Editing an antibody Fv against an anti-sigma factor antagonist

The target was an anti-sigma factor antagonist: MHVAQHGQVCLITVRGEMDYDDAEAFQAAWDAADRAALPTTAVDLTQVTFGDSMLLGALLNARRRHEADGRDLILVGPLQPAVTRLLAVTGMHDYFTIADTGPAPIS

The starting Fv, numbered sequentially along each chain, was: VH: QITLKESGPTLVKPTQTLTLTCTFSGFSLSTEGVFISWIRQPPGKALEWLASILGDVIKANNPSLKSRLTVTKDTSKNQVVLTMTNMDPVDTATYYCARNGGGGRLQLAVAVWGQGTLVTVSS VL: DIQMTQSPSSLSTSVGDRVTITCRASQGISNNLAWYQQKPGKAPKLLIYAASSLQSGVASRFSGSGSGTDFTFTISSLQPEDVATYFCQQHQRLPLTFGQGTKLEIK

This is the structural model for those sequences.
Amino acid sequence: MHVAQHGQVCLITVRGEMDYDDAEAFQAAWDAADRAALPTTAVDLTQVTFGDSMLLGALLNARRRHEADGRDLILVGPLQPAVTRLLAVTGMHDYFTIADTGPAPIS
Amino acid sequence: QITLKESGPTLVKPTQTLTLTCTFSGFSLSTEGVFISWIRQPPGKALEWLASILGDVIKANNPSLKSRLTVTKDTSKNQVVLTMTNMDPVDTATYYCARNGGGGRLQLAVAVWGQGTLVTVSS
Amino acid sequence: DIQMTQSPSSLSTSVGDRVTITCRASQGISNNLAWYQQKPGKAPKLLIYAASSLQSGVASRFSGSGSGTDFTFTISSLQPEDVATYFCQQHQRLPLTFGQGTKLEIK
């Protein structure tokens, strides 16, 4: 999990399978975004191959933090099938702003 | 007051490359935390989204046009540039640059539009 | 892509009348819907975002409602200066998509 600042955007890149072992890494990433206090945080999920209820909980926590501070949260897609299914079966897909970017990876 | 102004050629020939520049006033692109978009409108037709950029690293192109479109940002000139290759008469339209909103619920709504520039593609 | 369908395609009515335009999304977009006014030869102007939030500087006779897939735009009392084409736009995700427009005229 990688956190970088690109001007007024806090970019968080997430890769691979996300499960309960990653909860502290998400907490640290959200804390870093809060400290940066940039107007927009982009979470790149294009390389996430699996996620469970912990991933959903982490994303909902990020949404709550950004709403509380008046900061914007955007998910960078396209989302892989496992992540799309996670959001769909929980009814949460509509809760996030999603920017599908073609095949261009994030550094 | 934030304003956007499109500039570039108004007449291009088929197969040529179109380059349009959007110049921003009233705010700085170096402090920009919102999407900047290019949108076109053929005469008498609906608006069509072309591309959006957020920071230098997040870019999205209309899938039907993606190989033809390049969007870049030049913060030193406070400009965003659209390049569109292989122009055809069907690409005749008014081209708008646009600043998408920020502040949560506005993120991808278009808060500020440029005045637009008509580009005609004709032999 | 999320397709946006507007109805009616055109409308002719009298000054002082209530005007209603509808917009339907091909899938759920929560409240992420904007309405624009476009006068001939001019750029669109944002009127409403998040389905019902009035943009700053927009007259209170304009309103919006709906969530999910079905949305309504209303002019409570039509004024001569409201002659224009009106568009909806979903703003939940990229690619951005627009309704085909509703041309509003005065009898």

All structures and binding outcomes described here were computed, not measured.

Round 1 combined VH E32Y with VL R93V. VH E32 only grazed target Q8, while VL R93 hydrogen-bonded to target H93 and lay against I98. The variant was predicted to bind far more weakly than the starting design and was dropped. No reliable pose emerged. Losing the arginine's contacts may have hurt, but so may the bulky tyrosine.

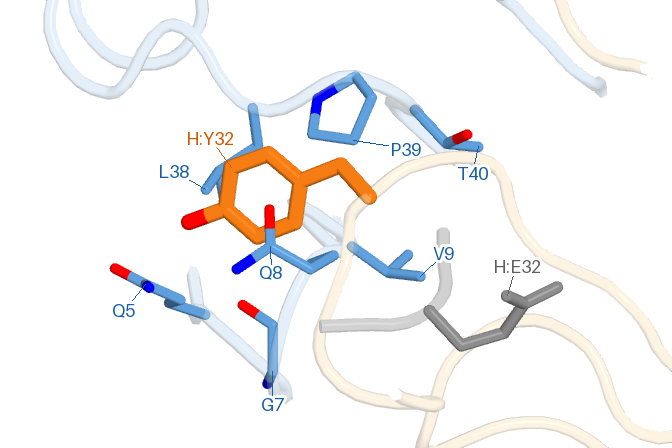
VH E32Y near target Q8, V9 and T40, with the old side chain gray, the new one orange and target residues blue. The close-ups each come from a single predicted structure, whose polar contacts are dashed; only those that persist from model to model count as bonds in the text.

Round 2 paired VH T31L with VL S30N. VH T31 brushed target Q8, and VL S30 rested against target D94. Predicted binding was about the same, so the starting design stayed. The leucine still hardly reached Q8, while the asparagine kept the D94 contact and added a backbone hydrogen bond to it. Apparently neither larger side chain offered much.

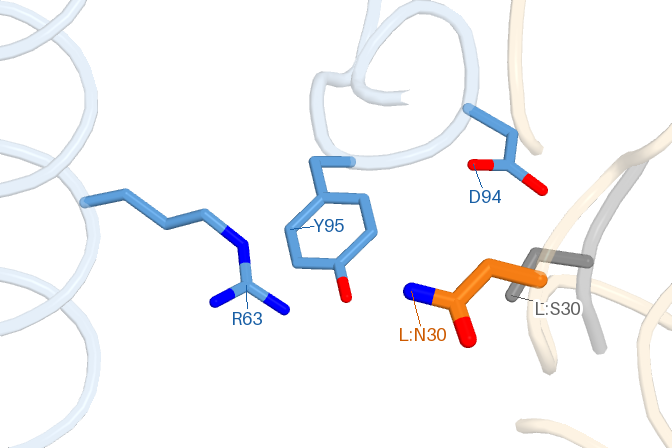
VL S30N with target R63, D94 and Y95.

Round 3 introduced VH G33A and VL L94T. The backbone of VH G33 hydrogen-bonded to target T40; VL L94 paired backbone to backbone with target I98 and touched A99. This variant outperformed the start in silico by a wide margin and became the best design so far. Those contacts survived, the alanine reached target Q8, and the threonine hydrogen-bonded to the backbone of target D100. Elsewhere, VH F35 and I58 gained contact with target A99, and VH K59 made a backbone hydrogen bond to target T101. A smaller, polar residue at VL 94 may have let the Fv settle closer, although this round could not separate the edits.

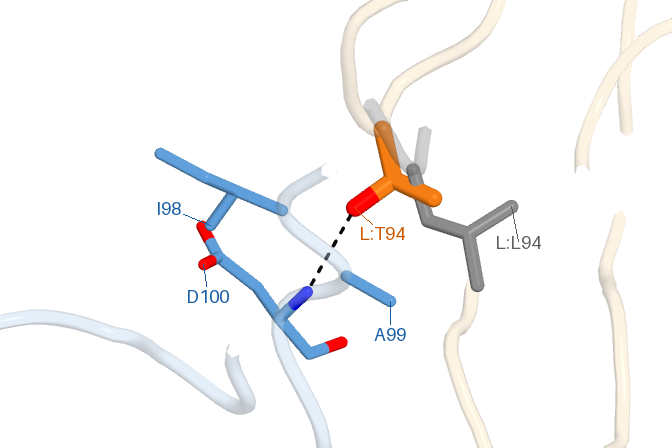
VL L94T beside target I98, A99 and D100.

Round 4 tested VL Q92Y. The glutamine hydrogen-bonded to the backbones of target H93 and F96, touched D94, and paired its own backbone with I98. Modelled binding was much weaker than for the best design so far, and the edit was discarded. The variant could not be placed with confidence. A rigid aromatic ring probably could not reproduce the amide's bonds to this target loop.

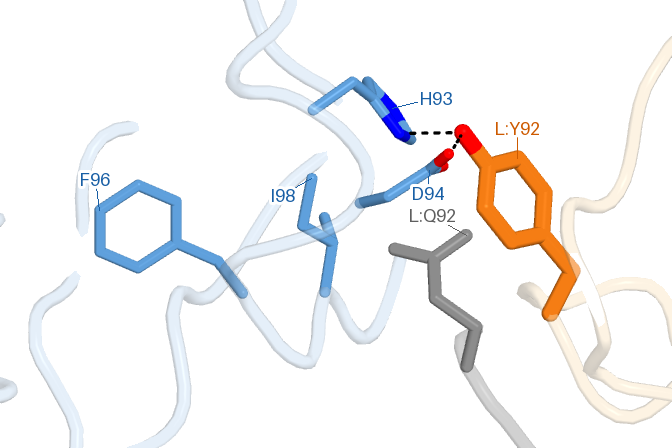
VL Q92Y among target H93, D94, F96 and I98.

Round 5 made VH V57S/K59T in CDR-H2. V57 sat against target H6 and V9, while K59 used its backbone to bond with target T101 and G102. The pair underperformed badly in silico and was not kept. There was no trustworthy pose to inspect. Serine may have sacrificed nonpolar packing, or the branched threonine may have disturbed the backbone bonds.

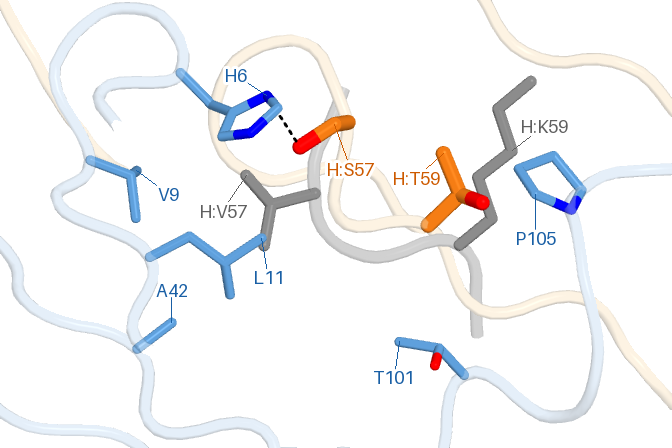
VH V57S/K59T with target H6, V9 and T101.

Round 6 tried VH G104F in CDR-H3, where the glycine made a backbone hydrogen bond to target D72. The prediction hardly moved, and glycine stayed. Phenylalanine preserved the bond and leaned on E67 in a target helix, but this extra contact seemed to be worth little.

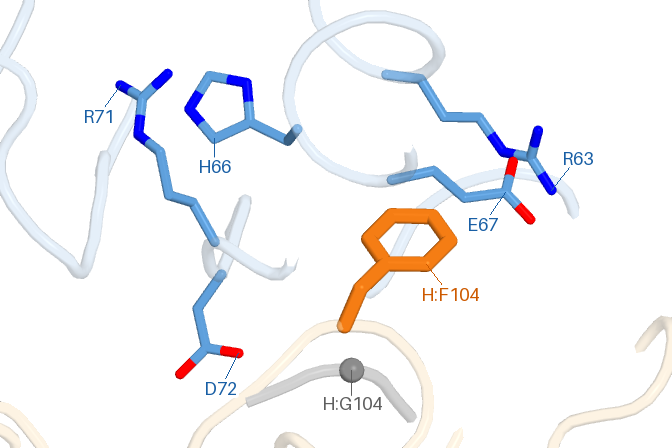
VH G104F near target R63, E67 and D72.

Round 7 joined VH L54M to VL I29V. VH L54 packed against target V9, whereas VL I29 scarcely met target D94. The variant was predicted to bind much more weakly and was set aside. The pose shifted, leaving the methionine skimming target T40 and the valine still marginal at D94. VH L106 gained contact with target D72, but VH A33 lost target Q8 and T40, and VH F35 lost target A99. Loss of the leucine's fit against V9 was a plausible cause, though not an isolated one.

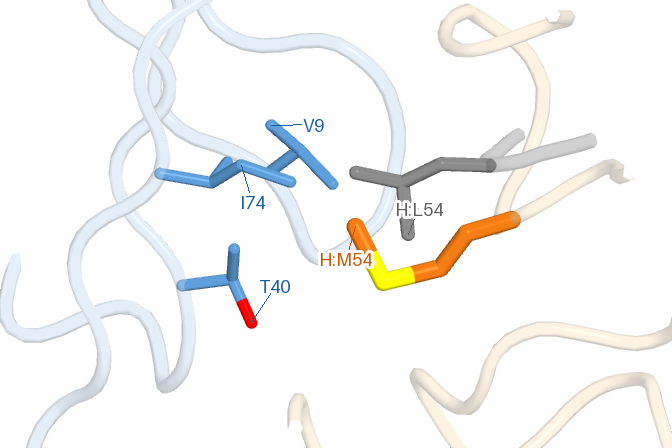
VH L54M with target V9, T40 and I74.

Round 8 changed that same neighbour of target V9 alone, as VH L54V. In silico it fell far short of the best design so far, so leucine remained. No dependable pose was found. Valine is hydrophobic but shorter, and together with the methionine variant this suggested that the site needed leucine's particular reach and shape.

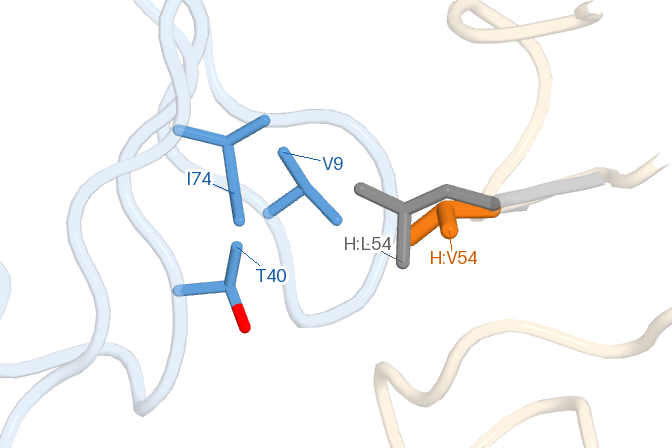
VH L54V with target V9, T40 and I74.

Round 9 made VH L108A, at a CDR-H3 residue lying against target T97. Predicted binding weakened sharply, and the edit was rejected. The alanine held no lasting contact, and the Fv adopted a different pose. The leucine may have braced the loop against the target, a job for which a methyl group was too short.

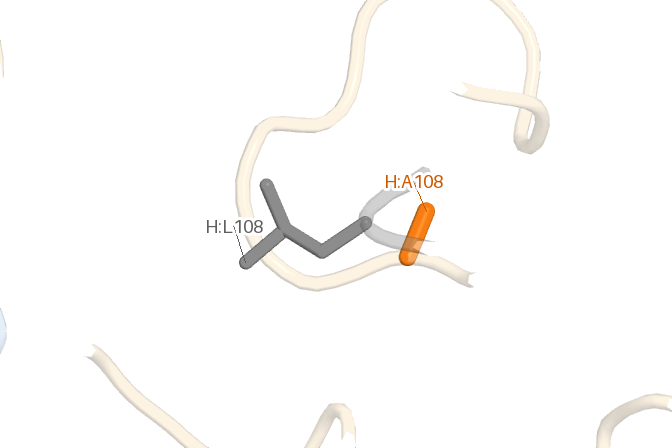
VH L108A, with no target residue near enough to be drawn.

Round 10 examined VH A60S, where the alanine lightly touched target D100. The variant was predicted to bind more tightly and became the best design so far. Serine hydrogen-bonded to the D100 backbone, although VH A33 lost its bond to target T40 and VH Q107 its contact with target T97. The hydroxyl probably helped by supplying a polar partner with little added bulk.

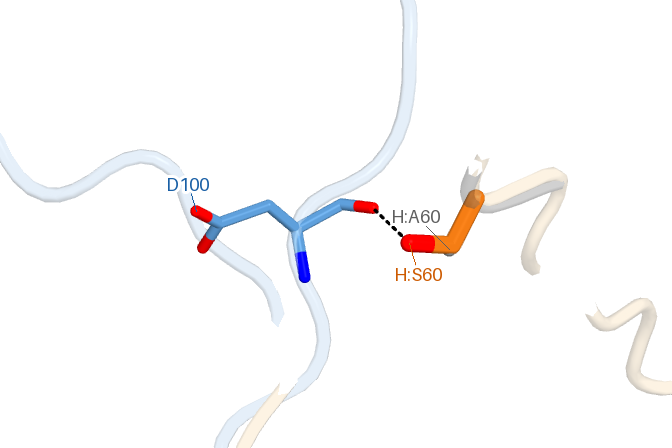
VH A60S beside target D100.

Round 11 combined VH G104F/A109L. G104 now only grazed target D72, and A109 had no persistent target contact. The pair outperformed the best design so far in silico and was carried forward. Phenylalanine lay against target R63 and E67 and made a backbone hydrogen bond to D72. VH A33 regained its bond to target T40, and VH R105 bonded to the backbone of target D94. VH L109 made no stable contact. Since G104F alone had been neutral, the gain may have depended on the leucine shaping the loop or on the serine now at VH 60.

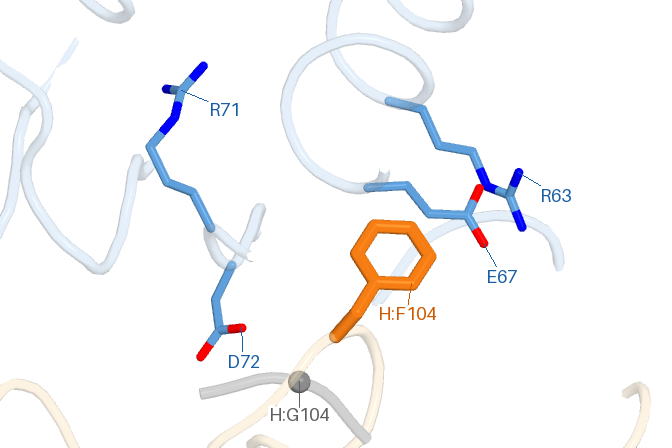
VH G104F with target R63, E67, R71 and D72.

Round 12 brought together VH S60F and VL T94S. Both old residues hydrogen-bonded to the backbone of target D100, and the threonine also met target I98 and A99. Much weaker binding was predicted, and neither edit was retained. Phenylalanine touched target A99 and T101 but gave up the D100 bond; the new serine kept its hydrogen bonds but lost A99. VH F35 also lost A99, and VH D56 parted from target H6. Ring bulk, the missing hydroxyl at VH 60 or the missing methyl at VL 94 could each have contributed.

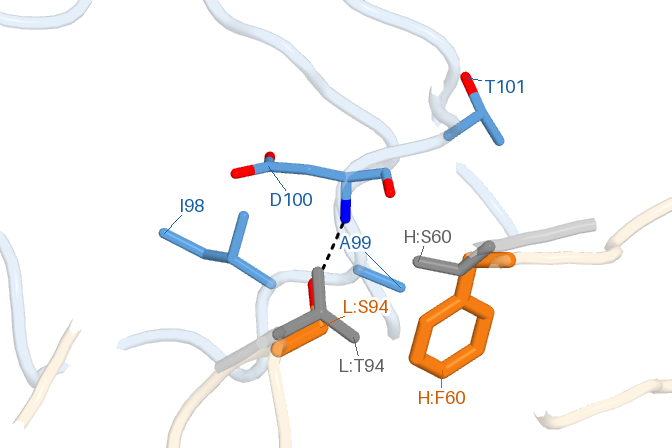
VH S60F and VL T94S around target I98, A99, D100 and T101.

Round 13 tested VL Q27L, at a glutamine that just reached target H93. The variant performed about equally in silico and was not adopted. Leucine found no consistent partner, suggesting that this peripheral position contributed little.

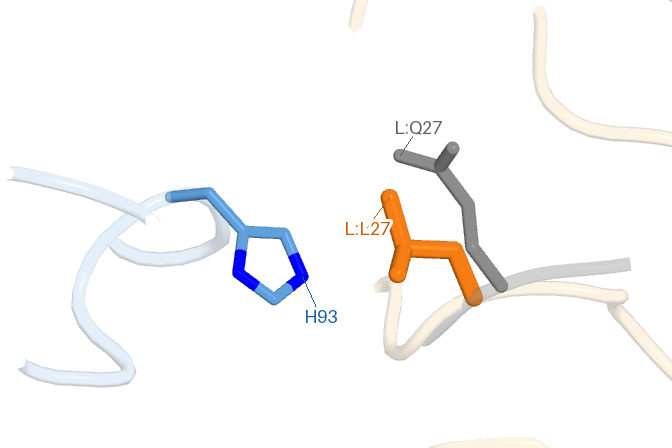
VL Q27L near target H93.

Round 14 tried VL S30A. The serine touched target D94 and made a backbone hydrogen bond to it. Predicted binding was essentially unchanged, and serine stayed. Alanine kept both contacts, so the hydroxyl appeared dispensable.

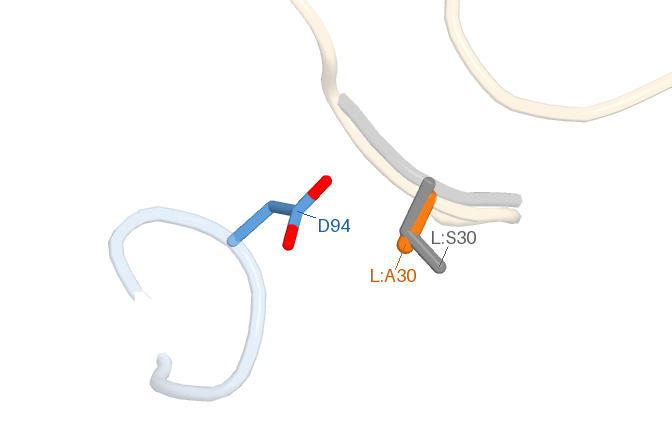
VL S30A beside target D94.

Round 15 reversed an earlier edit with VH A33G. The alanine touched target Q8 and bonded through its backbone to target T40. The two designs were roughly level in silico, so alanine remained. Glycine lost Q8 but kept the T40 bond, while VH R105 gained contacts with target Y95 and F96. This pointed to VL L94T as the main contributor in round 3, although the surrounding design had since changed.

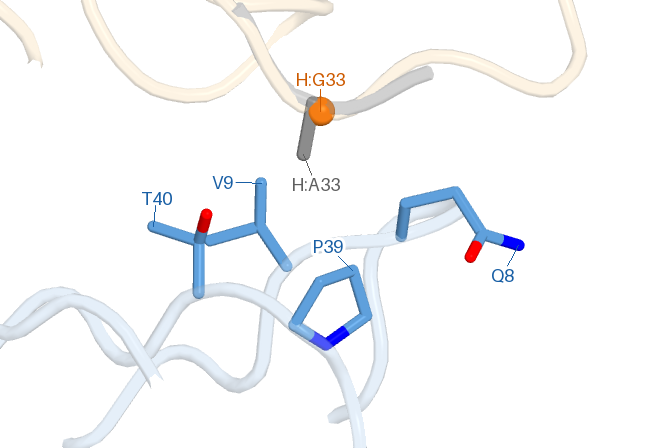
VH A33G with target Q8, V9, P39 and T40.

The best design overall came from round 11, carried VH G33A/A60S/G104F/A109L and VL L94T, and was predicted to bind far more tightly than the start: VH: QITLKESGPTLVKPTQTLTLTCTFSGFSLSTEAVFISWIRQPPGKALEWLASILGDVIKSNNPSLKSRLTVTKDTSKNQVVLTMTNMDPVDTATYYCARNGGGFRLQLLVAVWGQGTLVTVSS VL: DIQMTQSPSSLSTSVGDRVTITCRASQGISNNLAWYQQKPGKAPKLLIYAASSLQSGVASRFSGSGSGTDFTFTISSLQPEDVATYFCQQHQRTPLTFGQGTKLEIK

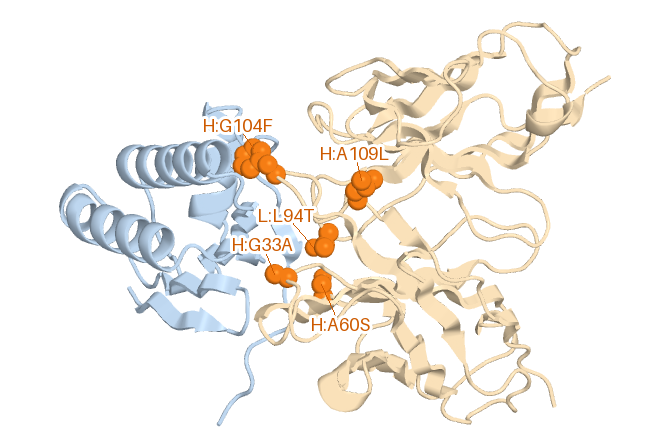
The final complex, with the target pale blue, the binder pale orange and side chains that differ from the start as orange spheres.

The predictions favored a binder that hydrogen-bonded to the target's backbone between H93 and G102. That meant glutamine at VL 92 and small hydroxyl-bearing residues facing target D100: threonine at VL 94 and serine at VH 60. VL R93 added a salt bridge to D100 in the final model. Fitted nonpolar contacts were also favored, with leucine at VH 54 against target V9, leucine at VH 108 against target T97 and, less certainly, valine at VH 57 against target H6 and V9. Phenylalanine at VH 104 accompanied a gain only alongside VH L109 and S60.

VL 27, VL 30, VH 31 and VH 33 tolerated the substitutions tried. The predictions argued against shortening either leucine or placing tyrosine at VL 92 and, on the evidence of paired edits only, against a bulky ring at VH 60 or smaller side chains at VH 57, VL 93 and VL 94 than those in the final design.